The target is phospholipase A2 from Brevibacterium.

Target sequence: MQLWPPRRQCLPATRKRQLRLNLFEAETTPLKVKPGGPLTPYAKKPGRVTIPKNYRYCPKSCKPKSWHDYCTSSPDQPVVGKYRVDFRGPCARHDMNIQAIMGKKISNSTKKKQWYSANGKLKRQMKQQCQHQFSKGTVFRQNCYITVGVYYAAVTANTFVKKL

Starting minibinder sequence: MSKRFVRKLRRLVRRLKRIAREYPDNEGLTHLANLAERYFNKIAGFFDAGDLFRAVIWAAHTLHIVYQFQQALYVELNK

Predicted complex (target, then binder):
Amino acid sequence: MQLWPPRRQCLPATRKRQLRLNLFEAETTPLKVKPGGPLTPYAKKPGRVTIPKNYRYCPKSCKPKSWHDYCTSSPDQPVVGKYRVDFRGPCARHDMNIQAIMGKKISNSTKKKQWYSANGKLKRQMKQQCQHQFSKGTVFRQNCYITVGVYYAAVTANTFVKKL
Amino acid sequence: MSKRFVRKLRRLVRRLKRIAREYPDNEGLTHLANLAERYFNKIAGFFDAGDLFRAVIWAAHTLHIVYQFQQALYVELNK
Repeated sequence: MQLWPPRRQCLPATRKRQLRLNLFEAETTPLKVKPGGPLTPYAKKPGRVTIPKNYRYCPKSCKPKSWHDYCTSSPDQPVVGKYRVDFRGPCARHDMNIQAIMGKKISNSTKKKQWYSANGKLKRQMKQQCQHQFSKGTVFRQNCYITVGVYYAAVTANTFVKKL
Repeated sequence: MSKRFVRKLRRLVRRLKRIAREYPDNEGLTHLANLAERYFNKIAGFFDAGDLFRAVIWAAHTLHIVYQFQQALYVELNK
């Protein structure tokens, strides 16, 4: 029985087209790549954004669902390369912040402004999760930041179109 | 978002899966290709239901997985 070698020398033309931009070389730094470790409590550093003890996770029975499902319309623990980053803490805190805003006796215009502010806090807290898990300068941290950008754009677009 | 965009993205995801099969020892490529397919199925589902807002969100997630696949492929090709 003969083992076939992998086809590492055969590159289709479409793969070469995708490589012609040279953006891969600027974004790949193998010497700076570190595997992600578990999220750890580090008392002297801001970092791990935990799920609040009083957060109620109940995506199937609680209303509105979007306050109780961790991240809405996006994964709670998205894949970054071969790892996952945990955004449950930031999303849970965002859900609670939105719930508090919506319960205030303030104008709808002011609620929108506070909602935009809460979205900014979500972005910062998600970046903290990225920083905790991935070392500075790694492709994994940069992809984690890109993931945060998608979440931030999504919640901000939702705030823009929301009728209060 | 258009039917044409959805068809192009589907073809791109199928291409990722074909490429990943050429490097079966690279579990990272296989994982990312399968994830892109799972995310694409969400796009197709929301698009068919008329929920273009969520379809666009999942399209952004899918395109980012494609970008990560390209990064992993570059590393594989330079071994």

All structures and binding outcomes here are computed predictions, not measurements.

## Variant 1: A60Y and H61Q

Together, A60Y and H61Q are predicted to be severely damaging relative to the starting design, which serves as the reference until a variant overtakes it. In binder helix 3, His61 hydrogen-bonds to target Ser74 and rests against Pro75, Val150 and Tyr151, while the binder's Ala60 grazes target Val150. The variant cannot be docked reliably. Crowding by tyrosine or loss of the histidine ring could each be responsible.

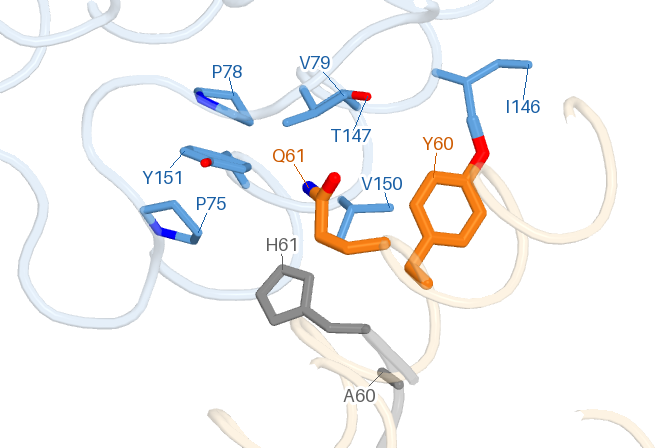
H61Q and A60Y, with old side chains gray, new ones orange and target residues blue, including Pro75, Val150 and Tyr151. Dashes in these pictures mark polar contacts in a single prediction; only those that persist from model to model count as bonds in the text.

## Variant 2: E22R and Y67E

The pair E22R and Y67E comes out behind in the prediction. Binder Glu22, in helix 1, forms a salt bridge with target Arg15, and binder Tyr67, in helix 3, leans on target Ile146. Neither replacement holds a contact, and the binder docks differently. Both the charge reversal and the lost nonpolar packing are plausible costs.

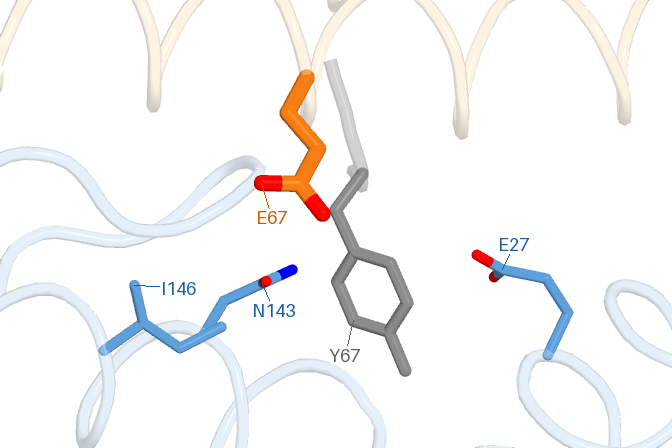
Y67E with target Glu27, Asn143 and Ile146.

## Variant 3: H61E

H61E is predicted to weaken binding greatly. No dependable complex emerges once binder His61, with its hydrogen bond to target Ser74, is replaced. A carboxylate is costly to bury and probably a poor substitute for a ring lying against target Pro75, Val150 and Tyr151.

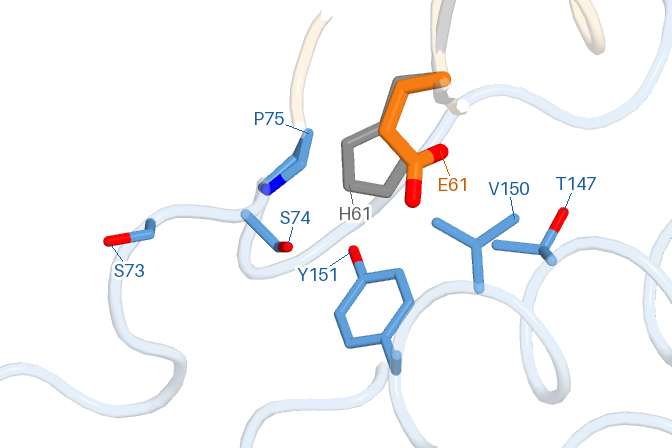
H61E overlaid on the reference pose, with target Ser74, Pro75, Val150 and Tyr151.

## Variant 4: E22D and H64F

Combining E22D with H64F sharply diminishes predicted binding. His64, in binder helix 3, hydrogen-bonds to target Asn143 and also touches Ile146 and Thr147. Phenylalanine cannot make that bond, and the shorter aspartate may not reach target Arg15. The variant's placement is uncertain, and the two effects cannot be separated.

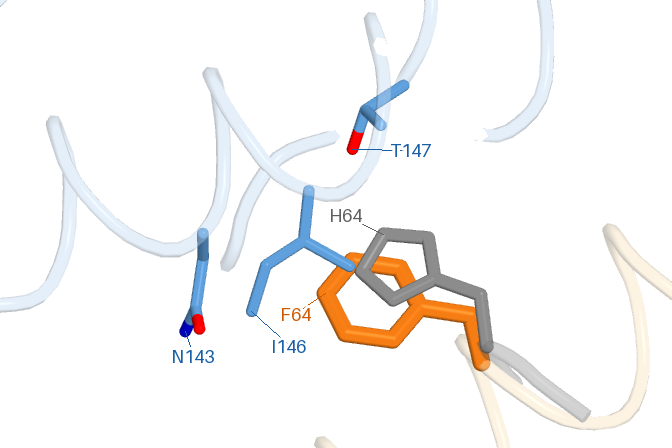
H64F with target Asn143, Ile146 and Thr147.

## Variant 5: H61F and Q70L

H61F with Q70L is predicted to be damaging. In a shifted pose, binder Phe61 keeps the packing against target Pro75, Val150 and Tyr151 but touches Ser74 without a hydrogen bond. Farther along helix 3, Leu70 loses glutamine's faint contact with target Gln18. The setback is milder than with H61E, suggesting that a ring preserves part of histidine's role.

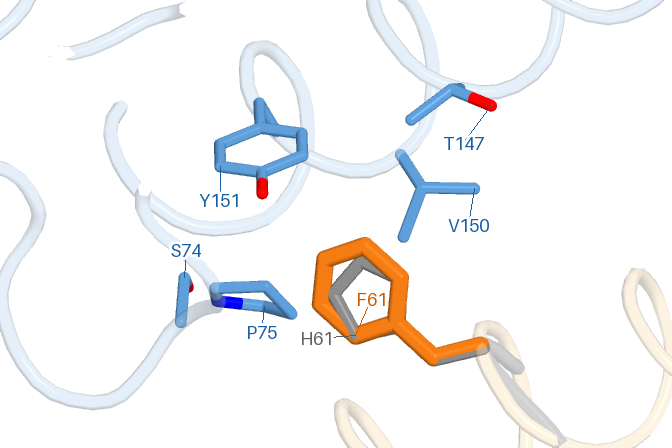
H61F, with the reference binder overlaid on the new pose, and target Ser74, Pro75, Val150 and Tyr151.

## Variant 6: L77R

L77R is predicted to boost binding greatly, and this variant becomes the reference. Leu77, near the end of binder helix 3, only brushes target Leu11. The binder now docks differently, yet Arg77 has no consistent partner in this model. Arginine generally suits an exposed position better than leucine, but the local contacts do not explain the gain.

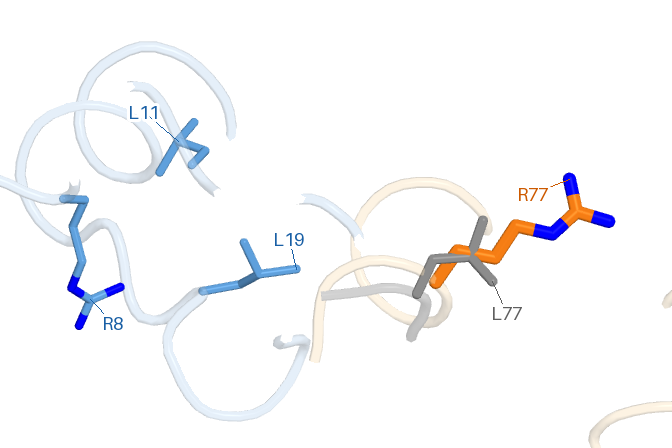
L77R with target Arg8, Leu11 and Leu19.

## Variant 7: I57V

I57V is predicted to be tolerated, with no clear gain, so the reference stands. Both side chains reach from binder helix 3 to target Ala154, and the smaller valine appears sufficient for that contact. The pose adjusts, and binder His64 adds a hydrogen bond to target Thr147.

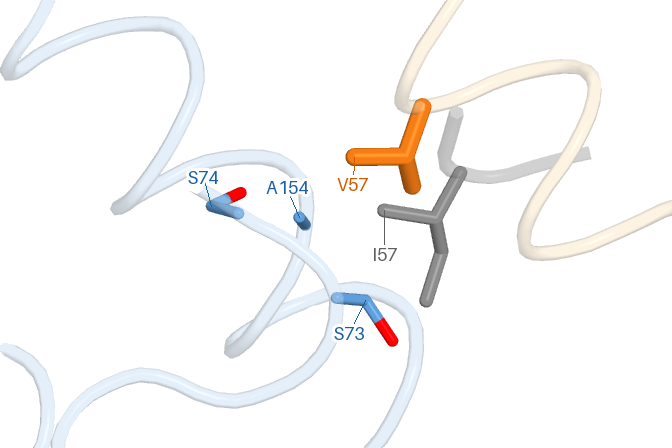
I57V with target Ser73, Ser74 and Ala154.

## Variant 8: W58H and Y74F

With W58H and Y74F, both in helix 3, the binder falls far behind in the prediction. Its Trp58 covers target Ser73, Ser74 and Pro75 in the reference, whereas its Tyr74 has no lasting contact. The variant finds no convincing orientation. Loss of the broad indole surface is the likelier cause, although neither substitution is tested alone.

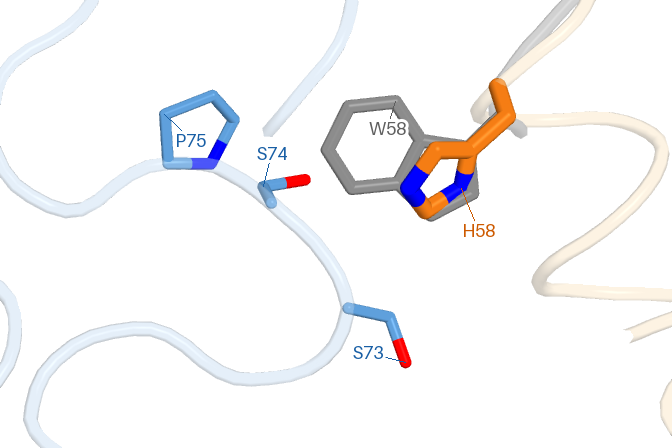
W58H overlaid on the reference pose, with target Ser73, Ser74 and Pro75.

## Variant 9: L12T and G28E

L12T and G28E are jointly predicted to be advantageous, and both pass into the reference. Neither original residue engages the target consistently. After a shift in pose, Thr12 in binder helix 1 skims target Phe24, and Glu28 in binder helix 2 lies against target Lys82, while binder Tyr67 leaves target Ile146. An acid beside lysine may help, but the credit belongs to the pair.

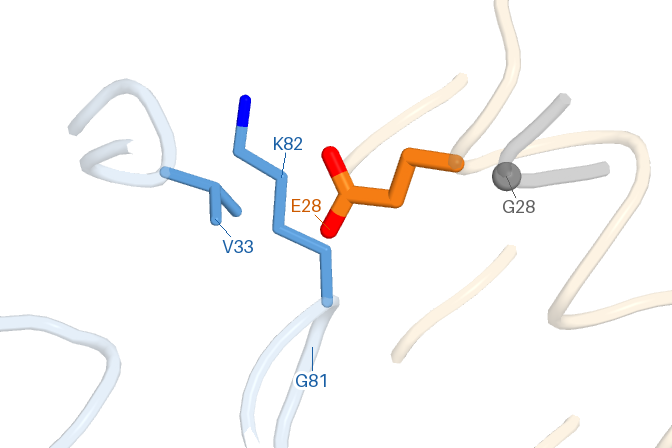
G28E with target Val33, Gly81 and Lys82.

## Variant 10: I57Q

Predicted binding is much weaker with I57Q. Binder Gln57 still meets target Ala154, but the pose moves and binder Ala60 loses its packing against target Val150. A longer, polar amide probably fits this small nonpolar patch less well than isoleucine or valine.

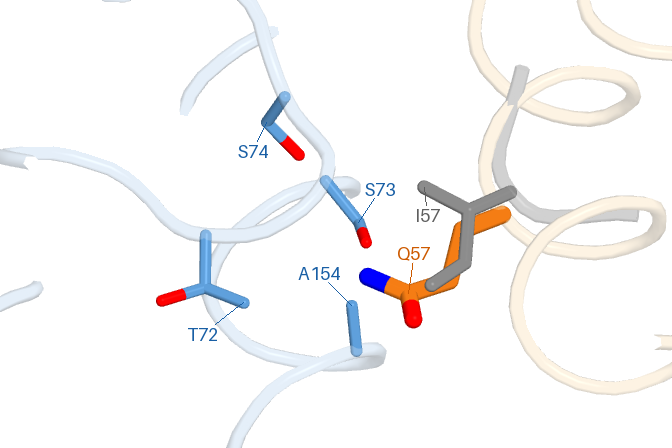
I57Q with target Thr72, Ser73, Ser74 and Ala154.

## Variant 11: Q71H

The substitution Q71H is predicted to be highly damaging. Gln71, in binder helix 3, hydrogen-bonds to target Asn143, whereas histidine merely grazes target Val139. The altered pose brings binder Leu32 against target Gly81, evidently without compensating. Histidine can form hydrogen bonds, so the problem may be that its ring lacks glutamine's reach and geometry.

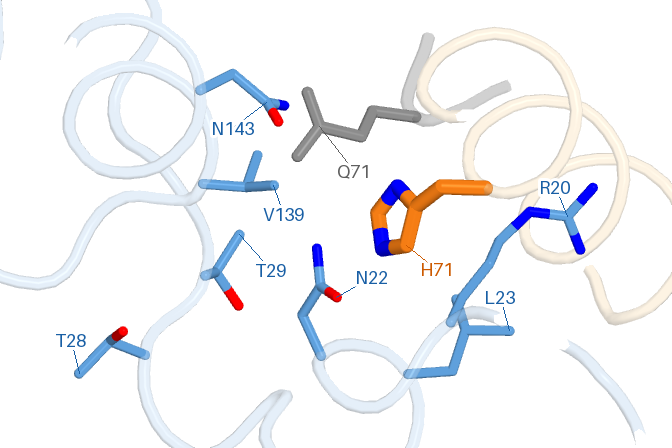
Q71H with target residues including Val139 and Asn143.

## Variant 12: I57V

On the reference that now includes Thr12 and Glu28, I57V leaves predicted binding essentially unchanged and is not kept. Valine again preserves isoleucine's contact with target Ala154, supporting the idea that a compact, branched hydrocarbon is what matters here.

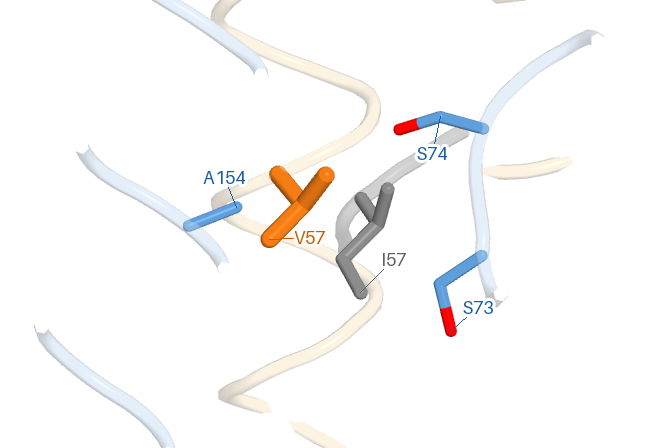
I57V with target Ser73, Ser74 and Ala154.

## Variant 13: H31F and Q71V

H31F plus Q71V comes out far behind in the prediction. In binder helix 2, Phe31 sits against target Val79 as histidine does, but binder Val71 cannot hydrogen-bond to target Asn143. As the pose shifts, binder His64 trades its bond to target Asn143 for one to Thr147, binder His61 gains packing against target Ser74, and binder Ala60 leaves target Val150. Alongside Q71H, this points to lost bonding with Asn143, though H31F may contribute.

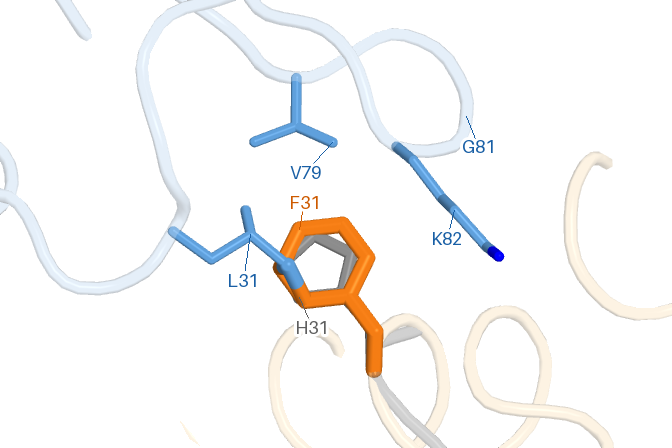
H31F, with the reference binder overlaid on the new pose, and target Val79, Gly81 and Lys82.

## Variant 14: L35T

L35T is predicted to strengthen binding and joins the reference. Thr35, in binder helix 2, retains leucine's contact with target Val79. Around it, binder His31, Leu32 and Tyr39 gain packing against target Lys82, Gly81 and Pro75, respectively. The smaller side chain may let the helix settle closer to this target loop.

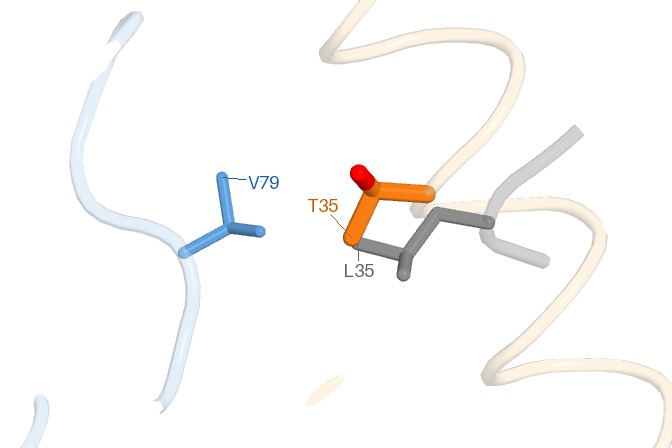
L35T with target Val79.

## Variant 15: Q68H

Q68H diminishes binding in the prediction. Like glutamine, His68 in binder helix 3 hydrogen-bonds to the backbone of target Gly81 and touches Asn143, and it also reaches Val80 and Phe140. In the shifted pose, binder Glu28 meets target Phe140, binder Tyr67 regains target Ile146, and binder His64 bonds to the backbone of target Asn143. However, target Val79 loses both its backbone hydrogen bond with binder Tyr39 and its packing with binder Ile65. Those losses may outweigh the added contacts.

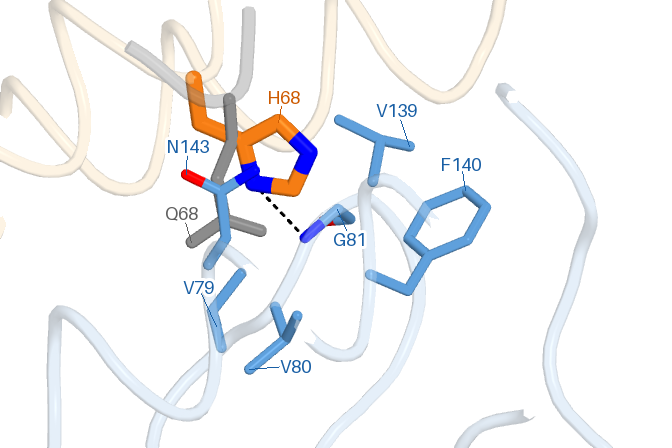
Q68H with target Val80, Gly81, Phe140 and Asn143.

## Variant 16: R15D

R15D comes out level with the reference in the prediction and is not adopted. Arg15 of binder helix 1 lies against target Phe24 and Thr28, hydrogen-bonding to the latter. With aspartate, the pose moves and the contact passes to target Arg20. This pairing of opposite charges may offset what is lost.

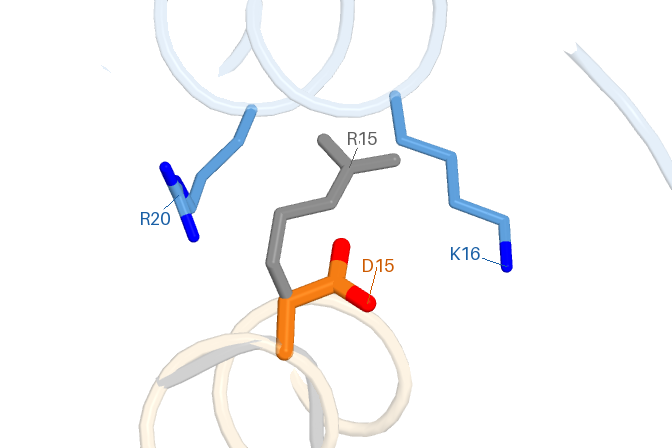
R15D, with the reference binder overlaid on the new pose, and target Lys16 and Arg20.

## Variant 17: I57Y

I57Y is predicted to weaken binding severely. Binder Tyr57 keeps the contact with target Ala154, reaches Val150 and hydrogen-bonds to Ser74. Meanwhile the pose shifts, and binder Phe53, Ala60 and His61 lose their packing against target Asn158, Val150 and Ser74, respectively. The bulky ring seems to make its contacts at its neighbors' expense.

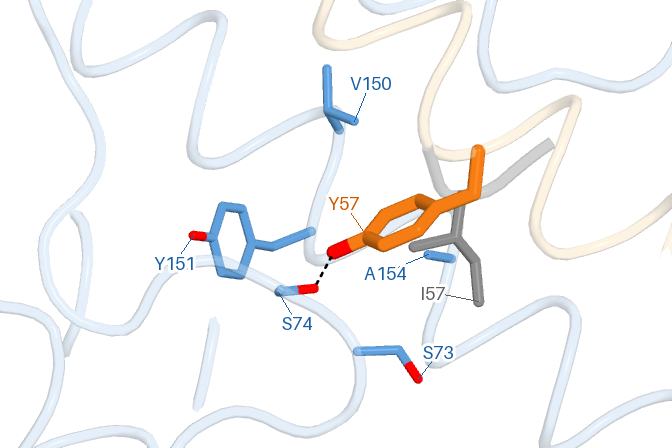
I57Y with target Ser74, Val150 and Ala154.

## Variant 18: Q70L

Alone, Q70L is predicted to be tolerated, and the reference is unchanged. In the reference pose, binder Gln70 hydrogen-bonds to the backbone of target Ala26, Glu27 and Thr29, rests against Glu27, Pro30 and Leu31, and shares a main-chain hydrogen bond with Leu31. Leu70 keeps no stable contact, the pose shifts, and binder Tyr74 leaves target Pro30. The contacts do not explain why these losses cost so little.

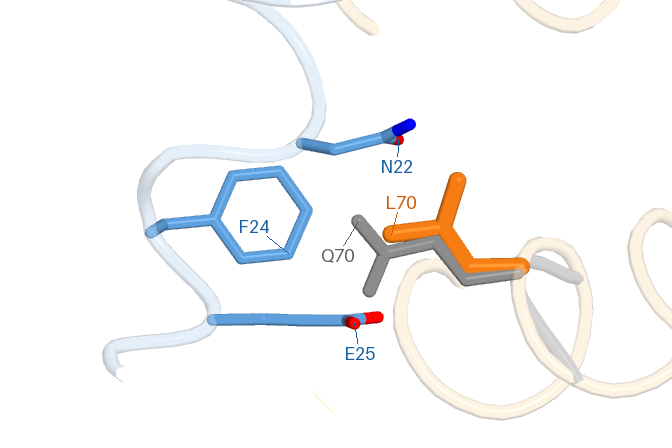
Q70L, with the reference binder overlaid on the new pose, and target Asn22, Phe24 and Glu25.

## The resulting design and what the predictions favor

The best design is variant 14, which carries L12T, G28E, L35T and L77R. It comes out far ahead of the start in the prediction, with a confidently modeled interface.

Final sequence: MSKRFVRKLRRTVRRLKRIAREYPDNEELTHLANTAERYFNKIAGFFDAGDLFRAVIWAAHTLHIVYQFQQALYVERNK

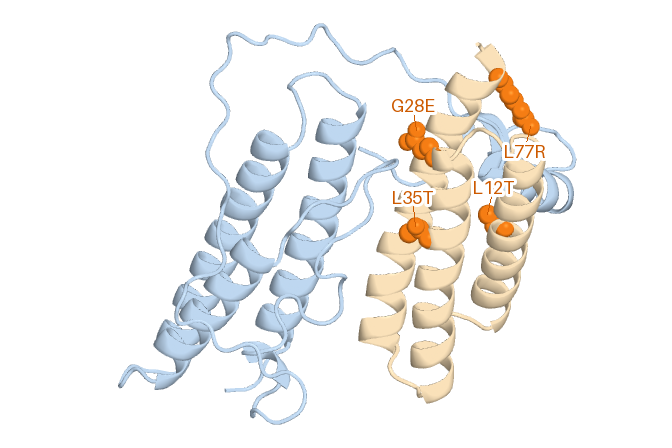
The whole final complex, with the target pale blue, the binder pale orange and side chains that differ from the start as orange spheres.

The predictions favor an interface built on binder helix 3. Position 61 does best with histidine, which offers both a ring for target Pro75, Val150 and Tyr151 and a hydrogen bond to Ser74. Position 57 calls for compact, nonpolar isoleucine or valine against target Ala154. Glutamine is preferred at binder positions 68 and 71, bonding to the target's Gly81 backbone and to Asn143, respectively. Binder Trp58 and His64 also look worth keeping, although each is changed only as part of a pair.

In binder helix 2, the models prefer threonine to leucine at position 35, against target Val79. Binder Glu28, beside target Lys82, is favored in combination with Thr12 in helix 1. Binder Arg77 is strongly favored and touches target Pro30 in the final model, though the reason for its benefit is unclear. Binder positions 15 and 70 accept the substitutions tried despite their modeled hydrogen bonds.

The predictions argue against an acid at binder position 61, a polar or bulky side chain at 57, and replacements that give up hydrogen bonds to target Asn143. They also disfavor larger side chains that add contacts of their own while costing those of other binder residues.